The target is the symmetrical bis(5'-nucleosyl)-tetraphosphatase from Acetobacterium.

Target sequence: MNWTDIEEDLKRILTPKRFTHTQNVVEAAEKLAHNFGCDQDQARLAALLHDCAKNLTDEQQLDCAKRHQIKIDRVSRNDPQLLHGPVGAVLAKERYGINDTAIQNAIDCHTTGCKNMSTLDKIIYLADYIEKDRTFPGVETIRQMADTDLDGATIMALTNCICHVARTGALLHKRTIDARNDLIIKTINLKKIKKESE

Starting minibinder: SDPEEDEAAVKAFWKTMGKIEKVSIRGAKEYLRKKGYDLSTEEGKAALKPFLYLIQAFMNFMQALFFALTGIDYRKYPQ

The two are predicted to dock like this:
Amino acid sequence: MNWTDIEEDLKRILTPKRFTHTQNVVEAAEKLAHNFGCDQDQARLAALLHDCAKNLTDEQQLDCAKRHQIKIDRVSRNDPQLLHGPVGAVLAKERYGINDTAIQNAIDCHTTGCKNMSTLDKIIYLADYIEKDRTFPGVETIRQMADTDLDGATIMALTNCICHVARTGALLHKRTIDARNDLIIKTINLKKIKKESE
Amino acid sequence: SDPEEDEAAVKAFWKTMGKIEKVSIRGAKEYLRKKGYDLSTEEGKAALKPFLYLIQAFMNFMQALFFALTGIDYRKYPQ
């Protein structure tokens, strides 16, 4: 399917508010992709589709996960909406014909993060978190960091997410913790390599 | 508590915190420029980062304090 066909279908299946959010995420992802040197078409398409499974009920999320052998751990079983990332990646392939595994992975981990996030994965996670209509406390500092440091901004967003989920008494998925630790460790190792070469 | 009053209180709090956040970022930048940093350089960008982490930590603290003092159920107000 081309962009126009996908966009028209998303308008039908998403609420107006969710579709507006999607458009804002596309805009944010475009800016981040330009700034950090990521393929613009990949960023646009991953952003457009990131919430394509958002309208599915808990039962529909679980059914899709079972049919596609997506892991359903204790956290996901008790909060099936956390599956809309992985389920969205499946829908991107099956409903919209997206065979690009980089786009699929960016959709897959956009809700929680994941280990070994690519540049595209970080861009989509961050774009969803800081799109122009977000107003939660701390979003402006993340936007400011995102001007110059993709990894730093992504770490700030993951940290803020962990703090918020913990404060709310909601279930915290281990993928978010793994994502943050992985990115911090890689950032520390890169700094050590640079210092040793100078 | 009254859901409409709770929602209005949260929105007012978020608006106020947003203003403070923007002023704090501006203040950090002004301080660094006064110290001779050029914020377009890698050195200037690196100097700003500790202030951004501190401001984020402060925003998180203020959210925790607001919900603790008001008793409002923050599970109803996702980011």

Every verdict on binding here is computed from predicted structures, and nothing is measured.

## Trial 1: K49R

The substitution K49R, in the binder's second helix, leaves predicted affinity about the same. Arginine, like lysine, rests against target M145 and forms a salt bridge with D149, so either long, positive side chain seems to serve. The starting design remains the incumbent, the best so far and the basis for the next trial.

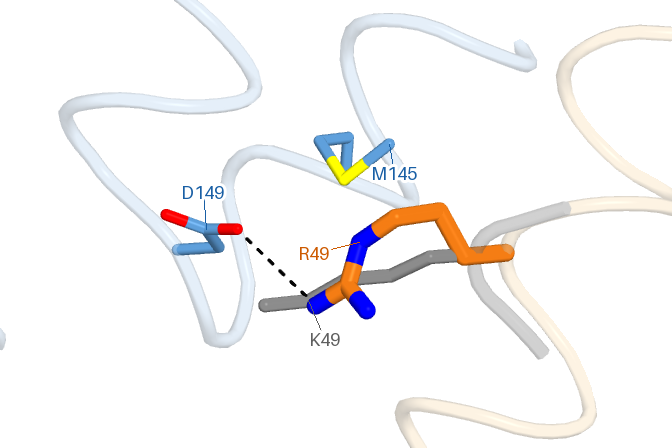
K49R near target M145 and D149, with the old side chain in gray, the new one in orange and target residues in blue. In every panel, a dashed line is a polar contact in that particular model; the text follows the consensus of the predictions, so the two can differ.

## Trial 2: F13L and E21Q

Together, F13L and E21Q in the first helix underperform in silico. Binder E21 hydrogen bonds to the target backbone from G138 to T141, where a helix begins and exposed amide groups typically welcome a negative charge. Neutral glutamine keeps most of these bonds but loses T141. L13 also gives up a faint contact with target P137, so the blame may be shared.

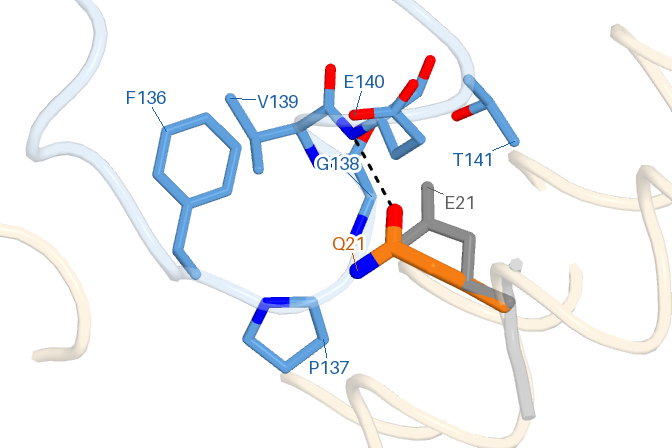
E21Q beside the target stretch from F136 to T141.

## Trial 3: L52T

Predicted affinity decreases with L52T in the second helix. Leucine lies against target Q144 and M145, whereas threonine touches T141 instead. The shorter, more polar side chain probably leaves that patch poorly covered, and a new hydrogen bond from binder Q56 to the target's G138 backbone does not compensate.

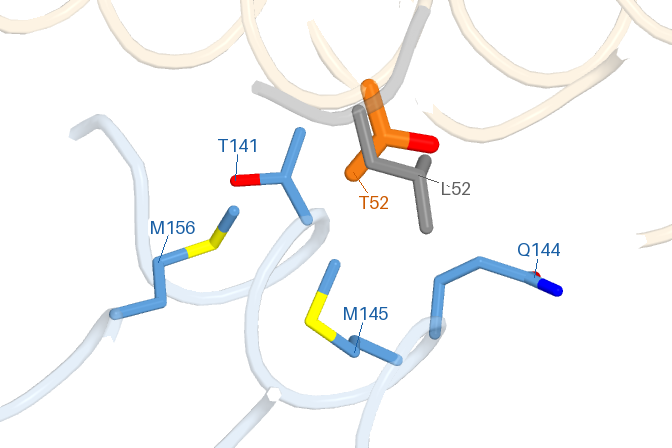
L52T with target T141, Q144 and M145.

## Trial 4: E21T and L48S

The predicted effect of E21T with L48S is negative. T21 still touches target E140 but makes none of glutamate's backbone hydrogen bonds. In the second helix, S48 loses only a glancing contact with target Q144. Position 21 looks the likelier cause, although the pair does not isolate it.

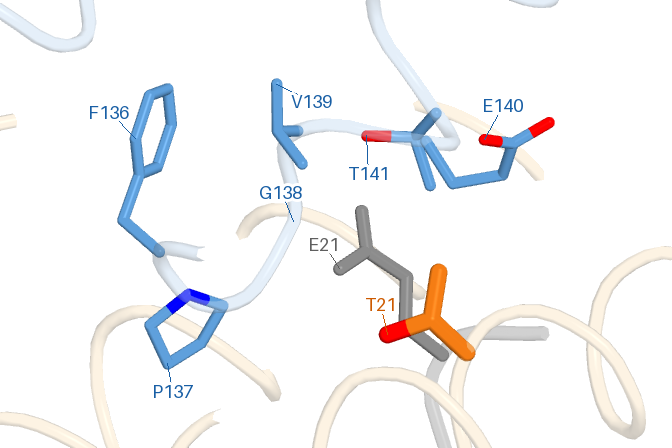
E21T facing target G138, V139, E140 and T141.

## Trial 5: E21Y and Q56D

Combining E21Y with Q56D makes predicted affinity decrease sharply. The binder can no longer be placed reliably on the target, so there are no new contacts to read. Both original residues hydrogen bond to the target backbone, E21 around G138 and the second helix's Q56 at M156, and either change could be responsible.

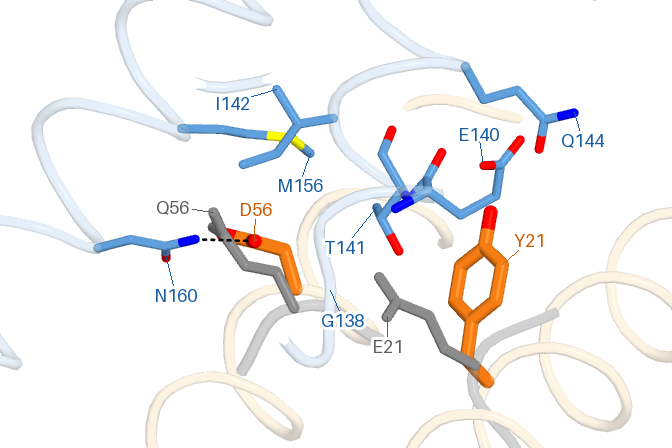
E21Y and Q56D, with target residues including G138, T141, M156 and N160.

## Trial 6: K22H

K22H, in the first helix, ties with the incumbent in silico. Histidine leans on target E140 as lysine does, while binder K29 loses its packing against target Q144 at no evident cost. Position 22 apparently does not need a full positive charge.

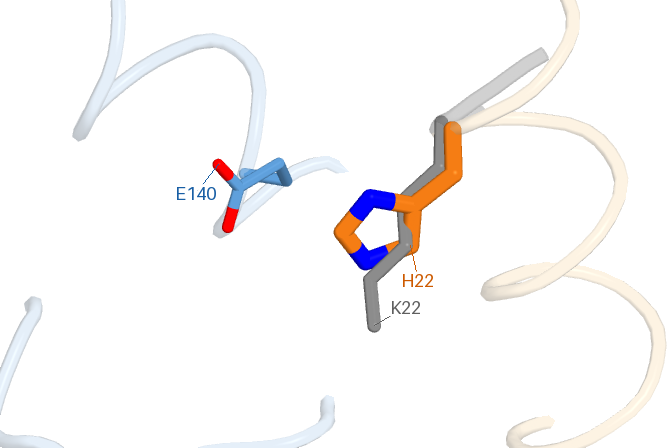
K22H next to target E140.

## Trial 7: E21Y

On its own, E21Y has a strongly negative predicted effect. Again the model finds no trustworthy arrangement of the complex, so this substitution is enough to produce a collapse like that in trial 5. A bulky, neutral ring presumably cannot fit the backbone site that glutamate occupies.

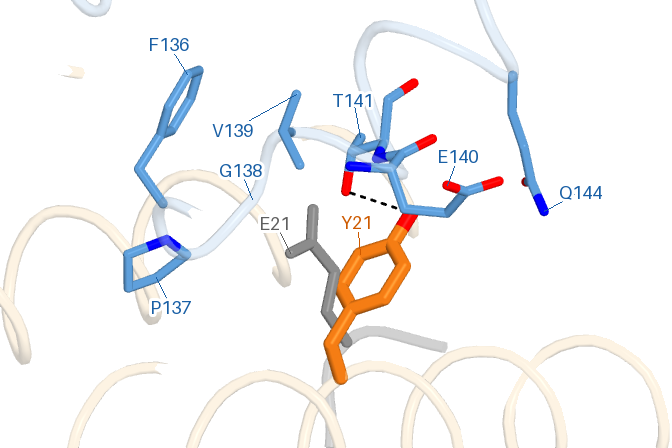
E21Y alongside target F136 to T141 and Q144.

## Trial 8: N60T and Q79Y

N60T with Q79Y leaves predicted affinity essentially unchanged. In the second helix, T60 turns a marginal contact with target N160 into a hydrogen bond. At the binder's C-terminus, Y79 trades glutamine's hydrogen bonds to target Y129 and N160 for bonds to R134 and H164. Gains and losses may cancel, and the starting design is still the incumbent.

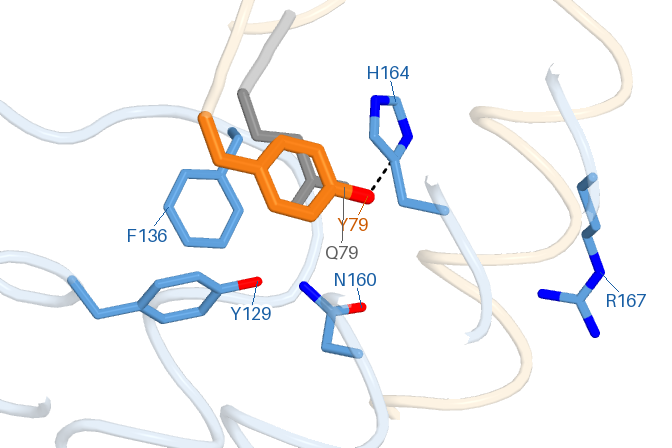
Q79Y among target Y129, F136, N160 and H164.

## Trial 9: Q56N

Predicted affinity increases with Q56N. Glutamine bonds to the backbone of target M156. Asparagine, one methylene shorter, stays in contact with M156 but hydrogen bonds to T141, N160 and the G138 backbone. The shorter amide seems better placed to link these parts of the target. This variant becomes the incumbent.

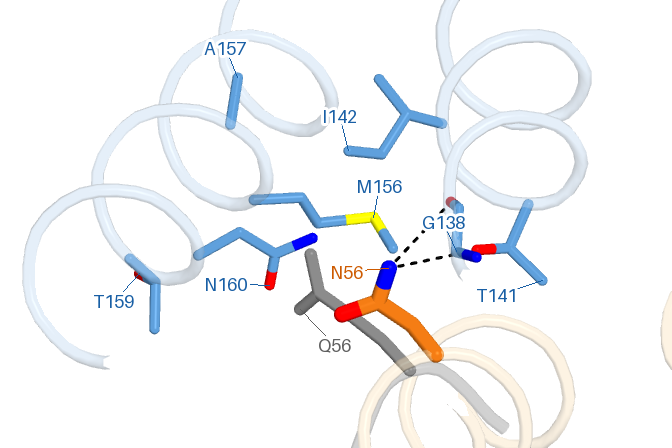
Q56N amid target G138, T141, M156 and N160.

## Trial 10: Y74E

Y74E, in the binder's C-terminal loop, outperforms the incumbent in silico. Tyrosine sits against target H164 and T168 and hydrogen bonds to T168. Glutamate keeps both neighbors, moves the hydrogen bond to H164 and adds a salt bridge with R167. That charge pairing plausibly explains the gain, and Y74E is carried forward with Q56N.

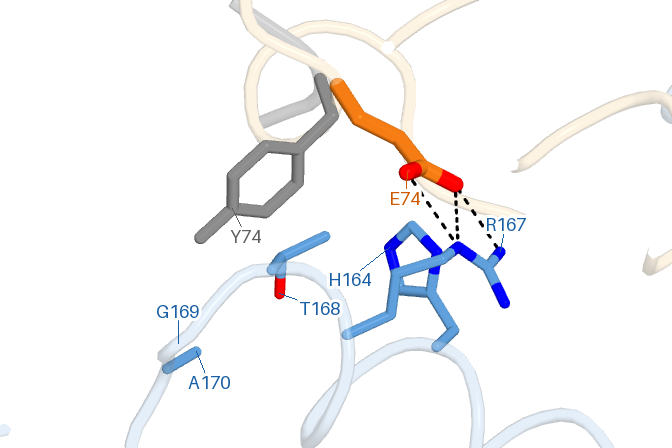
Y74E near target H164, R167 and T168.

## Trial 11: I25N and E74Q

With I25N and E74Q, the predicted effect is negative. Q74 still touches target H164 but loses the hydrogen bond to it, the T168 contact and the R167 salt bridge. In the first helix, N25 exchanges isoleucine's packing across target E140, T141 and Q144 for a hydrogen bond to T141. Lost charge and lost nonpolar contact could both matter.

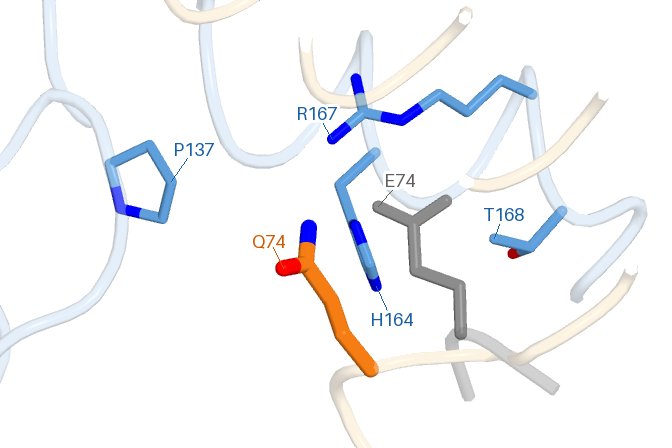
E74Q with target H164, R167 and T168.

## Trial 12: Y77N

The loop substitution Y77N is neutral in silico. Tyrosine only grazes target H164, and asparagine makes no lasting contact, which suggests the ring adds little to the interface. The incumbent stays.

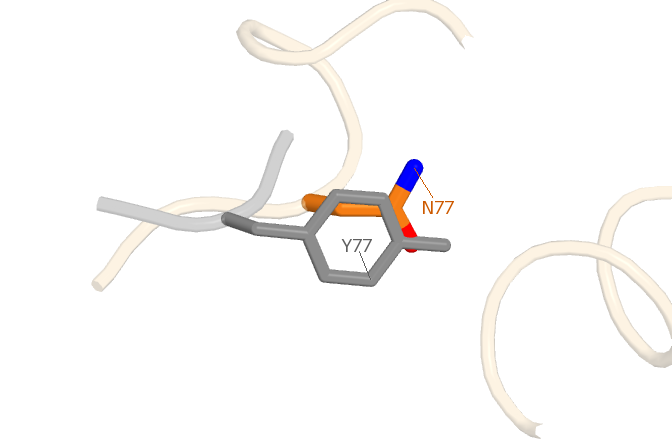
Y77N, with no target residue close enough to draw.

## Trial 13: D2T

Predicted affinity holds steady with D2T, near the binder's N-terminus. Neither side chain engages the target consistently. Some packing shifts elsewhere, around target T141 and Q144, without a clear net effect, and the substitution is not kept.

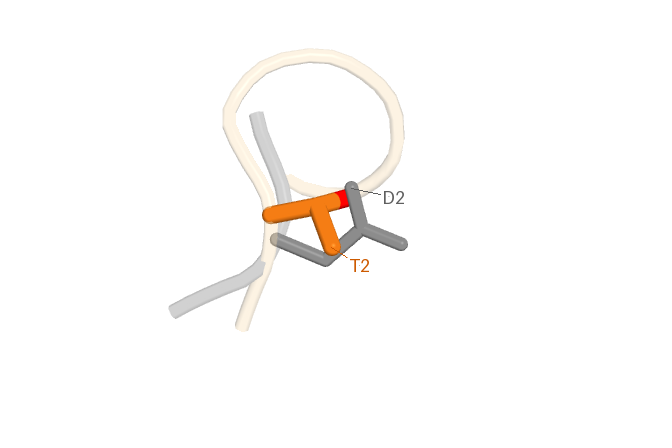
D2T, with no target residue in drawing range.

## Trial 14: K49T and E74K

The pair K49T and E74K underperforms in silico. T49 keeps its contact with target M145 but loses the salt bridge to D149. K74 bonds to the backbone of target R167, yet puts a positive charge beside the arginine that glutamate pairs with. Either broken salt bridge could account for the decline.

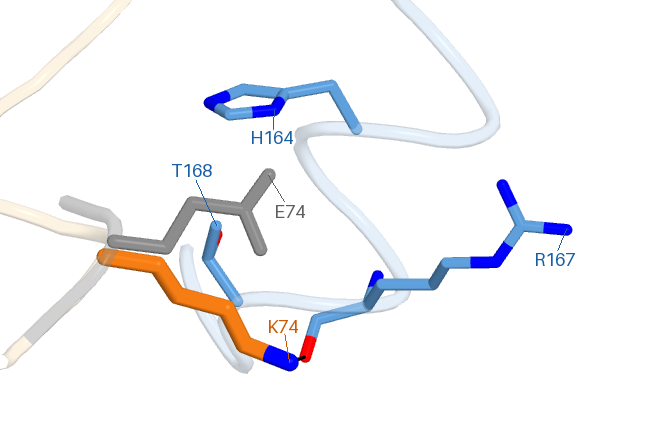
E74K beside target H164, R167 and T168.

## Trial 15: W14N and N60M

W14N and N60M together have a positive predicted effect. In the first helix, N14 keeps tryptophan's contact with target T135 but lets go of F136 and P137. M60 replaces a hydrogen bond to target N160 with packing against N160 and C163. Elsewhere, binder F13 settles against target P137, and binder Q63 bonds to target R167. Methionine's added nonpolar contact is a plausible source of the gain, but neither substitution is tested alone. Both join the incumbent.

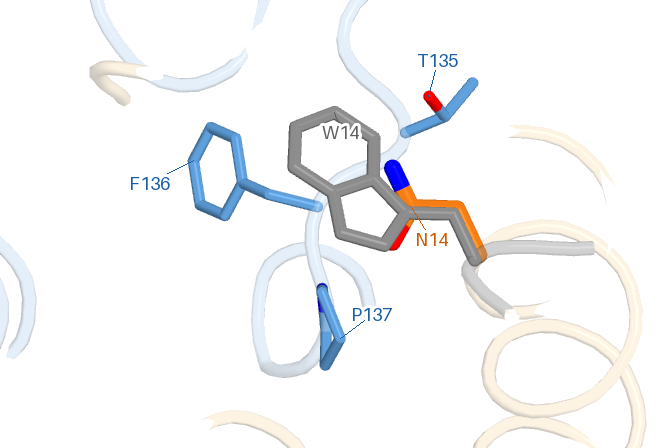
W14N by target T135, F136 and P137.

## Trial 16: E21K

E21K makes predicted affinity decrease steeply. Glutamate bonds to the target backbone at G138, E140 and T141, whereas lysine yields no dependable model of the complex. A positive side chain that cannot accept hydrogen bonds is probably a poor match for the start of a helix.

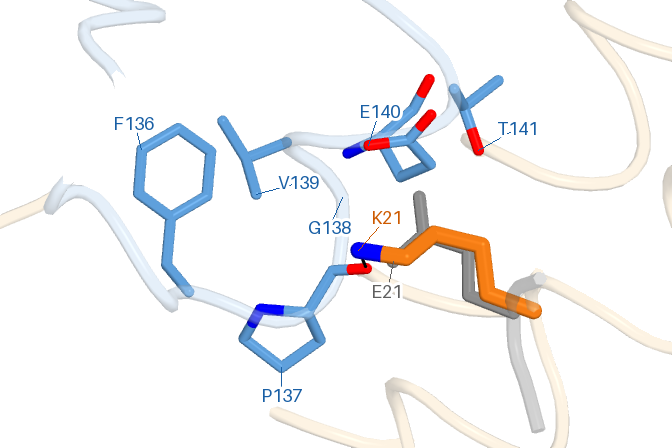
E21K with the target segment from F136 to T141.

## What this target wants

The best design overall comes from trial 15. It carries W14N, Q56N, N60M and Y74E, has a confidently modelled interface and far outperforms the start in silico.

Final sequence: SDPEEDEAAVKAFNKTMGKIEKVSIRGAKEYLRKKGYDLSTEEGKAALKPFLYLINAFMMFMQALFFALTGIDERKYPQ

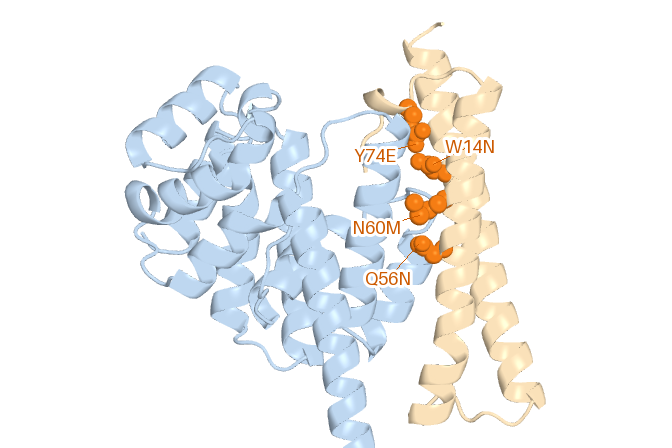
The final complex, with the target in pale blue, the binder in pale orange and side chains that differ from the start as orange spheres.

Above all, the predictions favor glutamate at binder position 21, facing the target backbone from G138 to T141. Every variant that replaces it does worse, and tyrosine or lysine alone does far worse. They also favor the short amide of asparagine at 56, linking target G138, T141 and N160, and complementary charges: glutamate at 74 for target R167, and lysine or arginine at 49 for target D149.

Around these polar anchors, the models prefer leucine over threonine at 52, covering target Q144 and M145. Nonpolar isoleucine at 25 and methionine at 60 look useful too, and the large ring at 14 seems dispensable, though that evidence comes from paired substitutions. Positions 2, 22 and 77 tolerate the changes tried. The predictions argue against a bulky ring or positive charge at 21, against small polar residues in place of the nonpolar contacts at 25 and 52, and against giving up the salt bridges to target D149 and R167.